Interviewer: What surface does this 78-residue minibinder cover on its target, a DUF6960 family protein from Eubacteriales?

The target sequence is: MSYINTWGVYQAFQGIDDDMIDIDDRMNFFGMIPNGKIFECVNAGENLTLRYGDKEFRVNPQLYKVVNEPKYKIGDKVNIISKSKIVKITDINWHIKENTPFYFVQEDGKKSTRRYYESELEKLDEL

The starting binder is: QPDTPEDRQRRAELAGFLTDVMKDARRQVKAQGGYTRAQIVAIVRQVVRLADEIARLGVPIDRAALEEFSDQLIEQYQ

Structure prediction before any mutation:
């Protein structure tokens, strides 16, 4: 029943979305284009606290849908297998038809417009 | 009350924020490729509502550019 430590998408609906978001977080939440993004739920009470990178948003649980935990997290450094290139994860989205995460990365100092699936990436070995 | 430098700076920041939001929405819709028409419409409506809120805070909004943004996303990136 608790949403703490889950990962999910926030399913905004026309006409009610504003009231679902804490007034102090509302402008920033809609400004980051939350549609399709995978959030971490880090606290739960009457409202959930959803985290995305270094940002947190307080939201009504009614529109939160749990999805599978993404293998990679925002800020992780990963290798793009086909390019043998180390990049940093900047965005995590849920593919609604394939039911899988996909990622955007920082390449050459810029956020990519190409999406990467988990099979295209690999974790760097730690020392 | 007179318009303060702080008020002018805040309005400039909100205008830049809206510009960045519109740019990020284009990038996200283009890159995802799997959005349904309804999802793209929801994103556009959220951005338009954000623009309306920014306008209520005293920021002039280019309505023609906002309409062009809406048309581009709904017609071109679905």
């Amino acid at each position: 029943m608790s949403y703490i430590n889950t990962w999910g998408v926030y399913q905004a609906f026309q006409g009610i979305d504003d009231d679902m978001i804490d007034i102090d977080d509302r402008m920033n939440f809609f400004g980051m284009i939350p549609n399709g993004k995978i959030f971490e739920c880090v606290n739960a009470g009457e409202n959930l606290t959803l985290r995305y990178g270094d940002k947190e948003f307080r939201v009504n649980p009614q529109l939160y849908k749990v999805v599978n935990e993404p293998k990679y997290k925002i800020g992780d450094k990963v290798n793009i297998i086909s390019k043998s290139k180390i990049v940093k994860i900047t965005d995590i989205n849920w593919h609604i038809k394939e039911n899988t995460p996909f990622y955007f990365v920082q390449e050459d100092g810029k956020k990519s417009t190409r999406r990467y699936y988990e099979s295209e990436l690999e974790k760097l070995d730690e020392l | 009350q007179p318009d303060t430098p702080e008020d002018r700076q805040r309005r400039a920041e909100l205008a830049g924020f809206l510009t960045d939001v519109m740019k990020d929405a284009r990038r996200q819709v283009k890159a995802q490729g799997g959005y349904t028409r309804a999802q793209i419409v929801a994103i556009v409506r959220q951005v338009v509502r954000l623009a309306d809120e920014i306008a209520r805070l005293g920021v002039p909004i280019d309505r023609a550019a906002l309409e062009e943004f809406s048309d581009q996303l709904i017609e071109q990136y679905q």

Designer: Two binder helices cover a largely nonpolar patch formed by the target's Met27, Phe30, Gly31 and Ile33. Nearby, target Asn35 offers hydrogen bonds and Asp18 a salt bridge, while the end of the first helix reaches target Phe104 and Arg115. All structures and outcomes here are computed, and none is measured.

Interviewer: Binder Asp24, in the first helix, has no steady contact with the target. Is D24R predicted to enhance binding?

Designer: No, it is predicted to reduce binding greatly. The variant cannot be placed reliably on the target, so there are no contacts to explain why. The starting design remains the incumbent, our best so far.

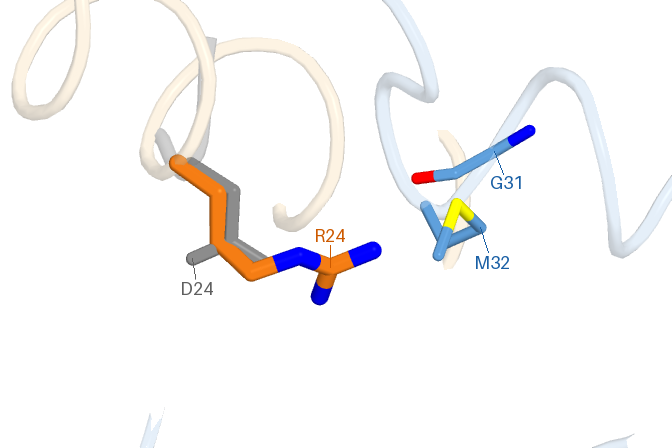
D24R laid onto the earlier design's pose, with the old side chain gray, the new one orange, and target Gly31 and Met32 blue. These views use one predicted model apiece and draw its polar contacts as dashes; the text follows the consensus of the predictions, so the two can differ.

Interviewer: Binder Phe17, in the same helix, rests against target Met27 and Gly31. Does predicted binding get worse or better with F17W?

Designer: Worse, most likely. Tryptophan keeps both partners, but binder Gln46 and Ile43 lose touch with target Asn35. The larger ring may shift the binder, at a cost that new contacts elsewhere do not repay.

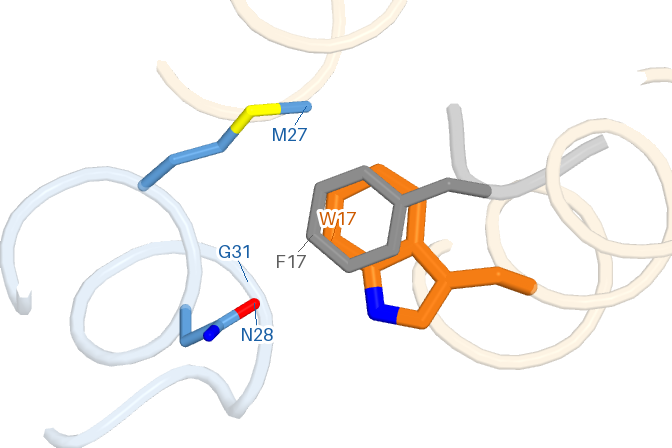
F17W with target Met27, Asn28 and Gly31.

Interviewer: Binder Ile54, in the second helix, also lies against target Met27. What's I54V likely to do to binding?

Designer: Enhance it, by the prediction, so this becomes the incumbent. Valine only grazes target Met27, while binder Leu50 gains contact with target Phe30. Removing one carbon may let the helix settle closer to the nonpolar patch.

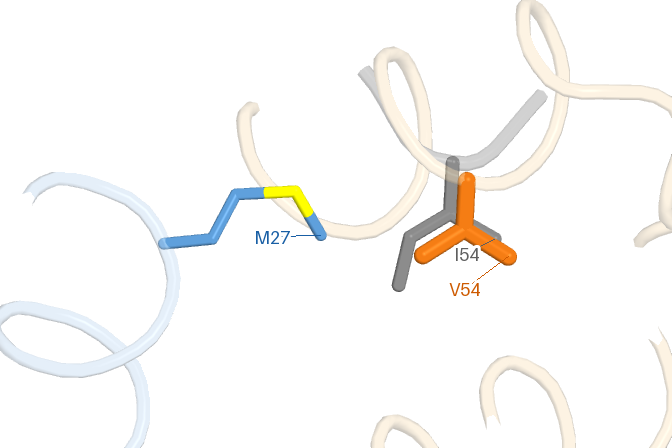
I54V with target Met27.

Interviewer: With Val54 in place, binder Phe17 still meets target Met27 and Gly31. What's the predicted effect of F17W now?

Designer: Negative, strongly. The ring keeps its partners, but binder Gln28 loses its packing and backbone hydrogen bond with target Ile33. Again, the added bulk seems to disturb other parts of the interface.

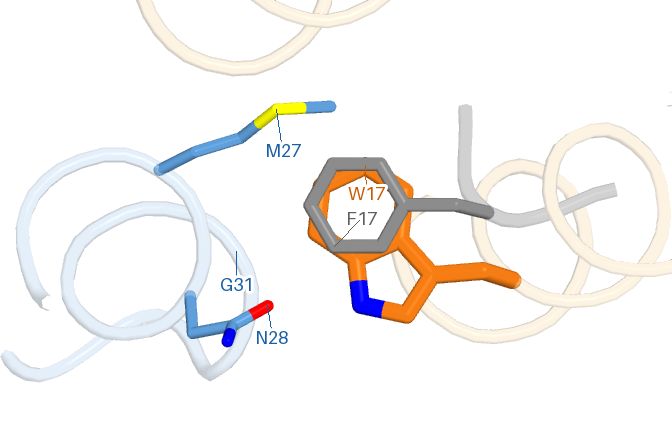
F17W with target Met27, Asn28 and Gly31.

Interviewer: Binder Leu14, in the first helix, just brushes target Met27. Tell me whether L14R affects binding.

Designer: It seems to: predicted binding weakens sharply. Arginine finds no steady partner, binder Phe17 leaves target Gly31, and binder Gln32 loses target Phe102 and Arg115. Leucine may help position the helix in a way a charged side chain cannot.

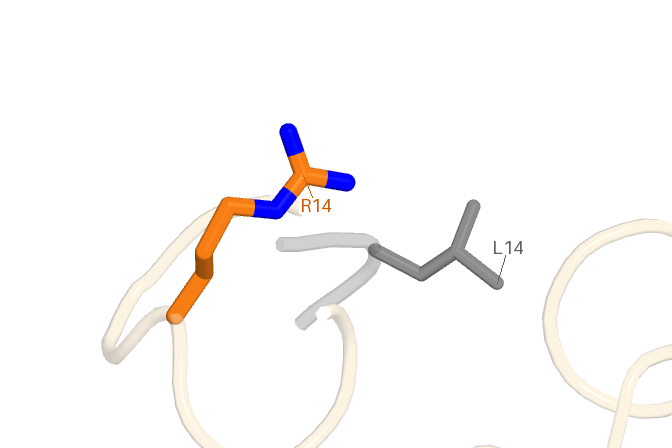
L14R with the old binder laid onto the new pose and no target residue close enough to draw.

Interviewer: Binder Leu50, in the second helix, sits against target Met27 and Phe30. Does L50Y enhance binding?

Designer: No, predicted binding falls steeply, and no dependable bound arrangement emerges. Tyrosine may be too bulky here, and burying its hydroxyl against nonpolar side chains could add to the cost.

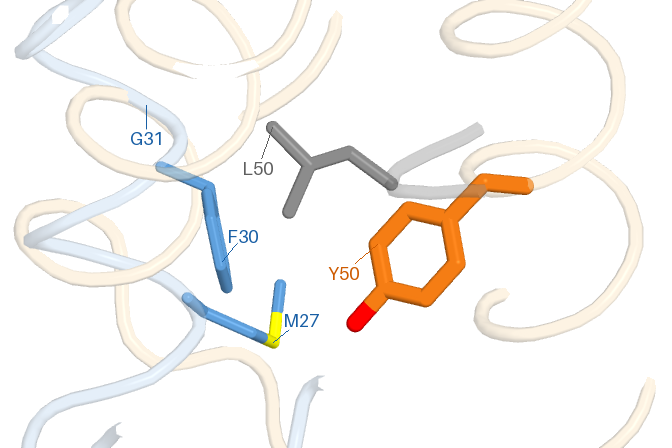
L50Y laid onto the earlier design's pose, with target Met27, Phe30 and Gly31.

Interviewer: One helical turn away, binder Gln46 touches target Phe30 and hydrogen-bonds to target Asn35. Does binding get worse or better with Q46E?

Designer: Most likely much worse, and the prediction leaves the binder's position uncertain. Glutamate has nearly the same shape but cannot donate a hydrogen bond from its side chain. Its charge may also sit poorly near target Asp18.

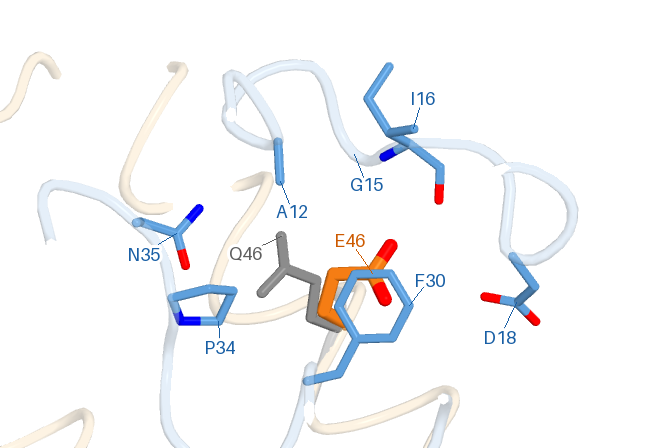
Q46E laid onto the earlier design's pose, with target residues including Asp18, Phe30 and Asn35.

Interviewer: Back to binder Leu50, against target Met27 and Phe30. What's L50F likely to do to binding?

Designer: It is expected to diminish it. Phenylalanine keeps target Met27 but trades Phe30 for Gly31, and binder Phe17 loses both its partners. Since tyrosine also fares badly, an aromatic ring probably crowds a space that suits leucine.

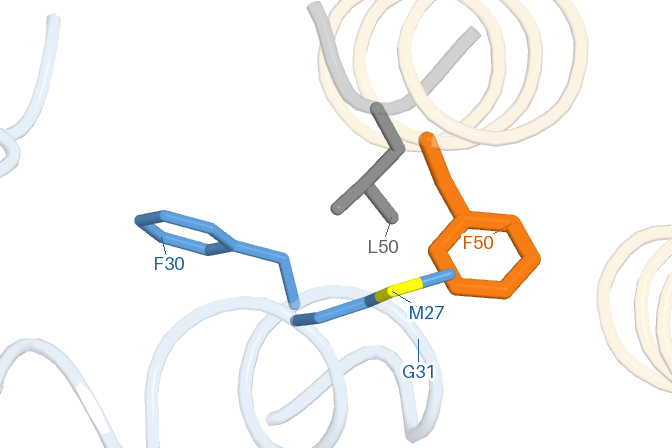
L50F with target Met27, Phe30 and Gly31.

Interviewer: Binder Gly33, in the loop between the helices, lightly touches target Arg115. What's the predicted effect of G33A on binding?

Designer: Negative, by a wide margin, with no trustworthy placement of the binder. Glycine permits unusual backbone angles, but the contacts do not show why this particular replacement costs so much.

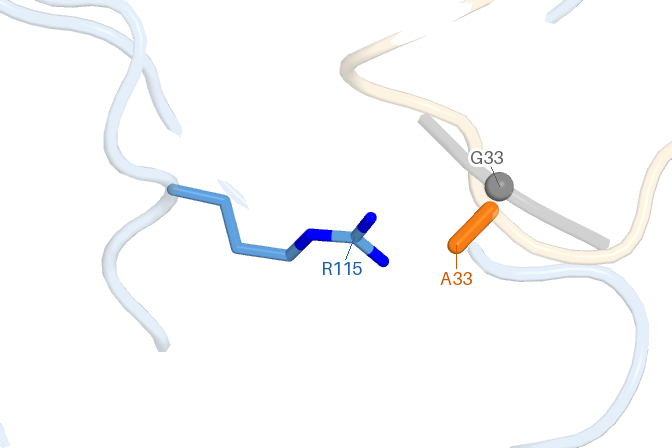
G33A laid onto the earlier design's pose, with target Arg115.

Interviewer: Binder Leu57, in the second helix, only skims target Met27. Tell me whether L57Q affects binding.

Designer: It seems to: computed binding weakens greatly, and the complex is poorly defined. So slight a contact hardly explains that. Perhaps leucine supports the binder's own packing, which polar glutamine would loosen.

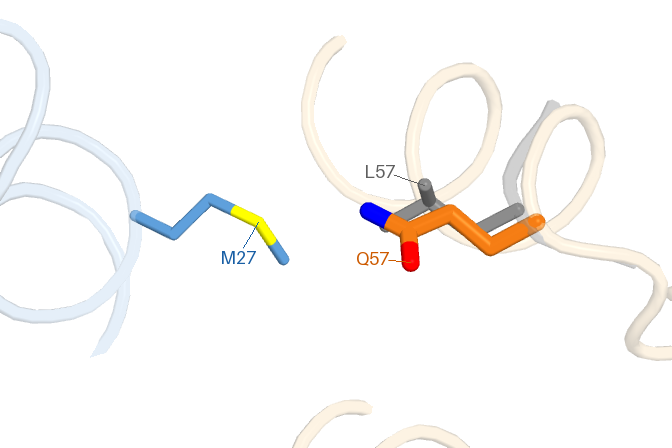
L57Q laid onto the earlier design's pose, with target Met27.

Interviewer: The incumbent still carries only I54V, and its Asp24 grazes target Ile33. Does D24R enhance binding in this trial?

Designer: Yes, it enhances predicted binding and joins the incumbent. Arginine hydrogen-bonds to the backbone of target Gly31 and lies along Met32 and Ile33. Its long stem can cover nonpolar surface while its tip donates a hydrogen bond. Only I54V separates this trial from the first, so valine may seat the binder in a way that accommodates arginine.

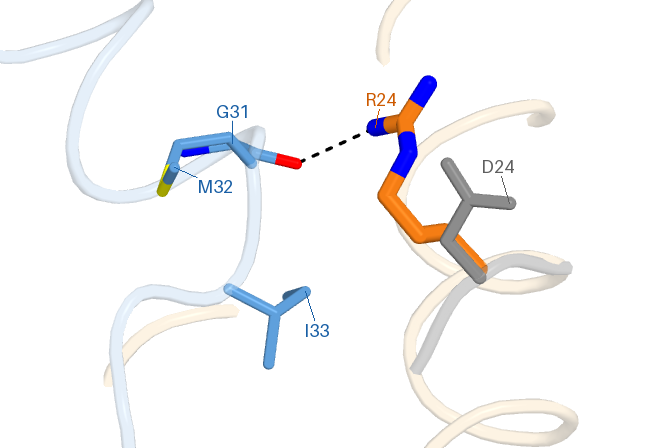
D24R with target Gly31, Met32 and Ile33.

Interviewer: Binder Ala31, late in the first helix, contacts target Phe104 and Thr113. Does predicted binding get worse or better with A31T?

Designer: Better, most likely, so it is kept. Threonine has the same partners, but new hydrogen bonds reach the target backbone: from binder Arg27 to target Ser112, and from binder Gln46 and Arg49 to target Ile16. The slightly larger side chain may adjust the fit across the interface.

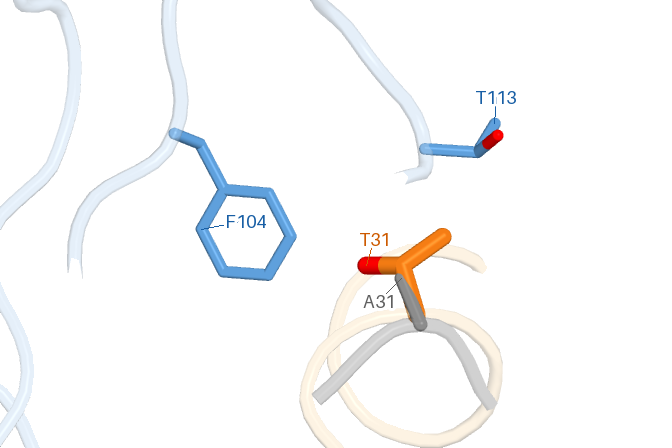
A31T with target Phe104 and Thr113.

Interviewer: Binder Gly33 still makes only glancing contact with target Arg115. What's G33D likely to do to predicted binding?

Designer: Likely nothing, so glycine stays. Aspartate hydrogen-bonds to target His95 and rests against it and Arg115, but binder Gln46 loses its bond to target Ile16, among other shifts. Gains and losses may cancel. Glycine is evidently not essential in this version of the binder.

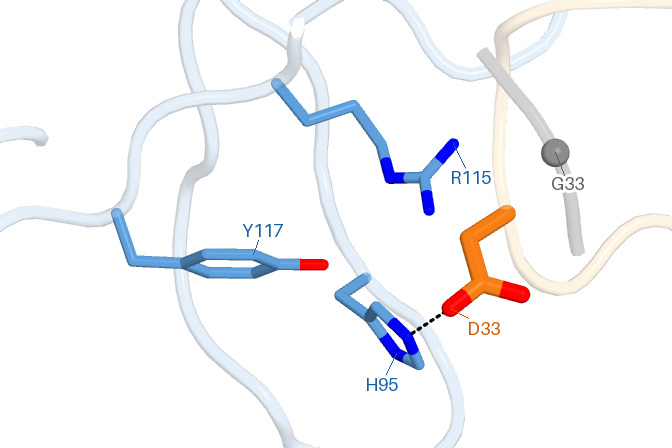
G33D with target His95, Arg115 and Tyr117.

Interviewer: In the same loop, binder Tyr35 leans on target Asn35 and hydrogen-bonds to its backbone. What's the predicted effect of Y35F?

Designer: Negative, heavily. The variant has no convincing bound position. The mutation removes only the hydroxyl, which suggests that its hydrogen bond is an important anchor.

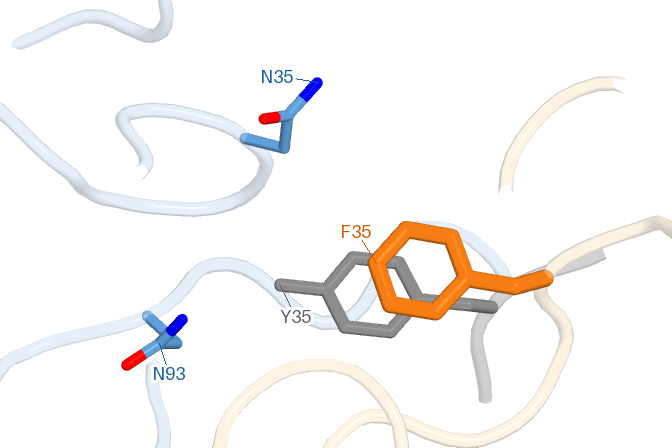
Y35F with target Asn35 and Asn93.

Interviewer: The incumbent now carries D24R/A31T/I54V, with its Phe17 still against target Met27 and Gly31. Tell me whether F17W affects binding here.

Designer: It doesn't appear to in the prediction, so phenylalanine stays. Tryptophan keeps the same partners, while hydrogen bonds to target Ile33 and Ile16 give way to others, including one to target Trp94. These may offset the disturbance, but the larger ring brings no benefit in any background tried.

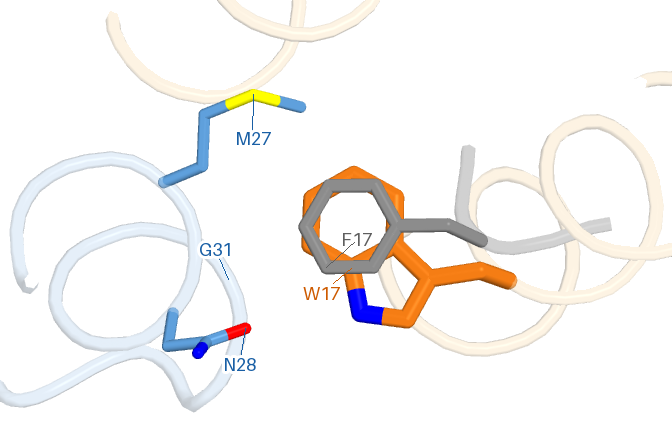
F17W with target Met27, Asn28 and Gly31.

Interviewer: Binder Ala25, in the first helix, nestles against target Ile33. Does A25V enhance binding?

Designer: No, it greatly reduces modelled binding. Valine still touches target Ile33, but binder Gln28, Tyr35 and Gln46 each lose a hydrogen bond to the target backbone. The branched side chain probably wedges the surfaces apart.

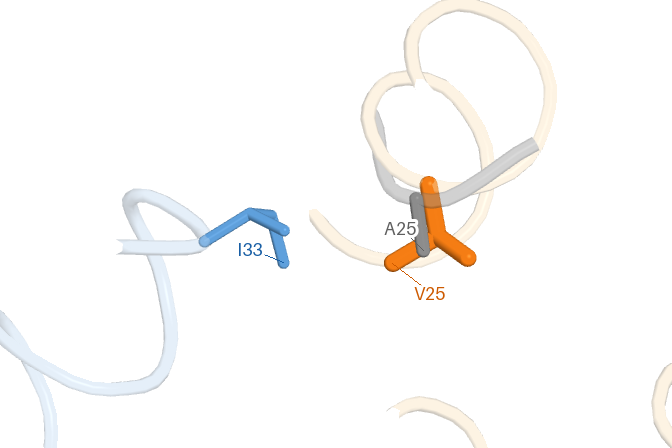
A25V with target Ile33.

Interviewer: Binder Gln39, early in the second helix, lies against target Phe13. Does predicted binding get worse or better with Q39D?

Designer: Much worse, most likely. Aspartate makes no lasting contact, and binder Gln46 loses its hydrogen bonds to target Ile16 and Asn35. A shorter, charged side chain seems ill suited to covering an aromatic ring.

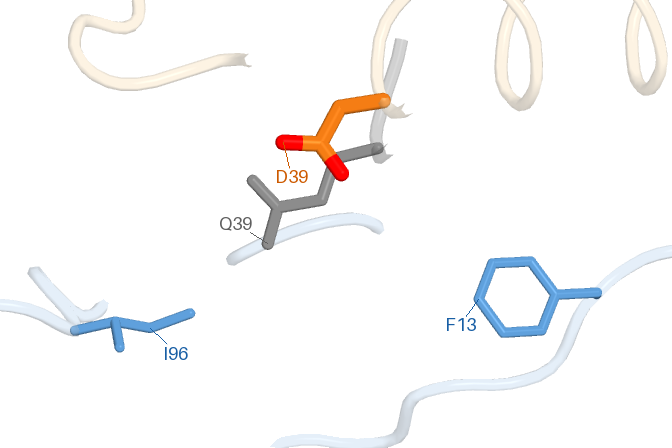
Q39D with target Phe13 and Ile96.

Interviewer: Binder Gln46 touches target Phe30 and hydrogen-bonds to target Asn35 and the Ile16 backbone. What's Q46F likely to do to binding?

Designer: Diminish it greatly, by the prediction. Phenylalanine contacts target Ala12, Phe30 and Asn35 but makes neither hydrogen bond, and binder Arg49 also loses target Ile16. Together with Q46E, this suggests that the site favors a neutral side chain able to donate hydrogen bonds.

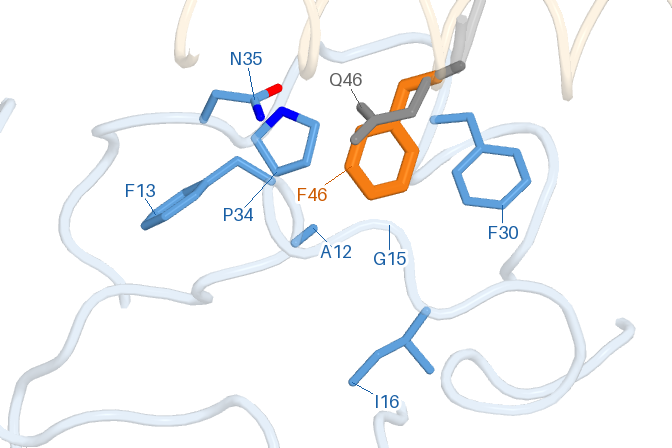
Q46F with target residues including Ala12, Ile16, Phe30 and Asn35.

Interviewer: Which design comes out best overall?

Designer: The one carrying D24R/A31T/I54V, which is predicted to bind far better than the start and has a confidently modelled interface.

Its sequence is: QPDTPEDRQRRAELAGFLTDVMKRARRQVKTQGGYTRAQIVAIVRQVVRLADEVARLGVPIDRAALEEFSDQLIEQYQ

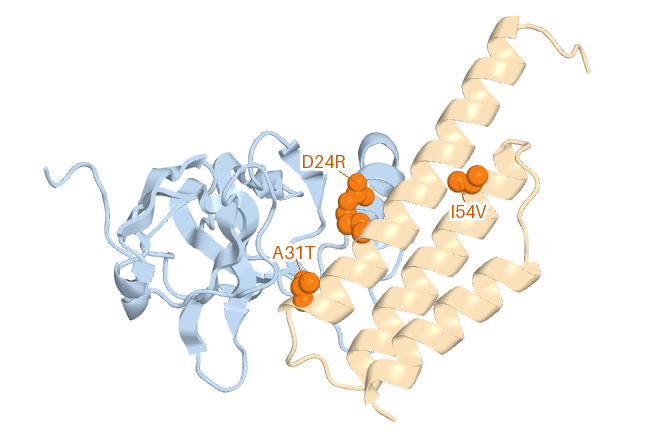
The final complex, with the target pale blue, the binder pale orange, and side chains that differ from the start as orange spheres.

Interviewer: So what does this target want from a binder?

Designer: The predictions favor nonpolar side chains of restrained size over the patch from target Met27 to Ile33: binder Phe17, Ala25, Leu50 and Val54. Larger residues tried at these positions are neutral at best.

Around that patch, they favor hydrogen-bond donors, especially ones reaching the target backbone. Binder Arg24 bonds to target Gly31, binder Gln28 and Tyr35 to target Asn35, and binder Gln46 and Arg49 to target Ile16, though Gln28 and Arg49 are never varied. In the binder, Arg24 helps only once Val54 is present, and threonine is preferred to alanine at position 31.

They argue against removing the hydroxyl of binder Tyr35, replacing its Gln39 or Gln46 with an acid, or putting phenylalanine at 46 or alanine at 33. They also favor keeping binder Leu14 and Leu57 nonpolar, however little those residues touch the target.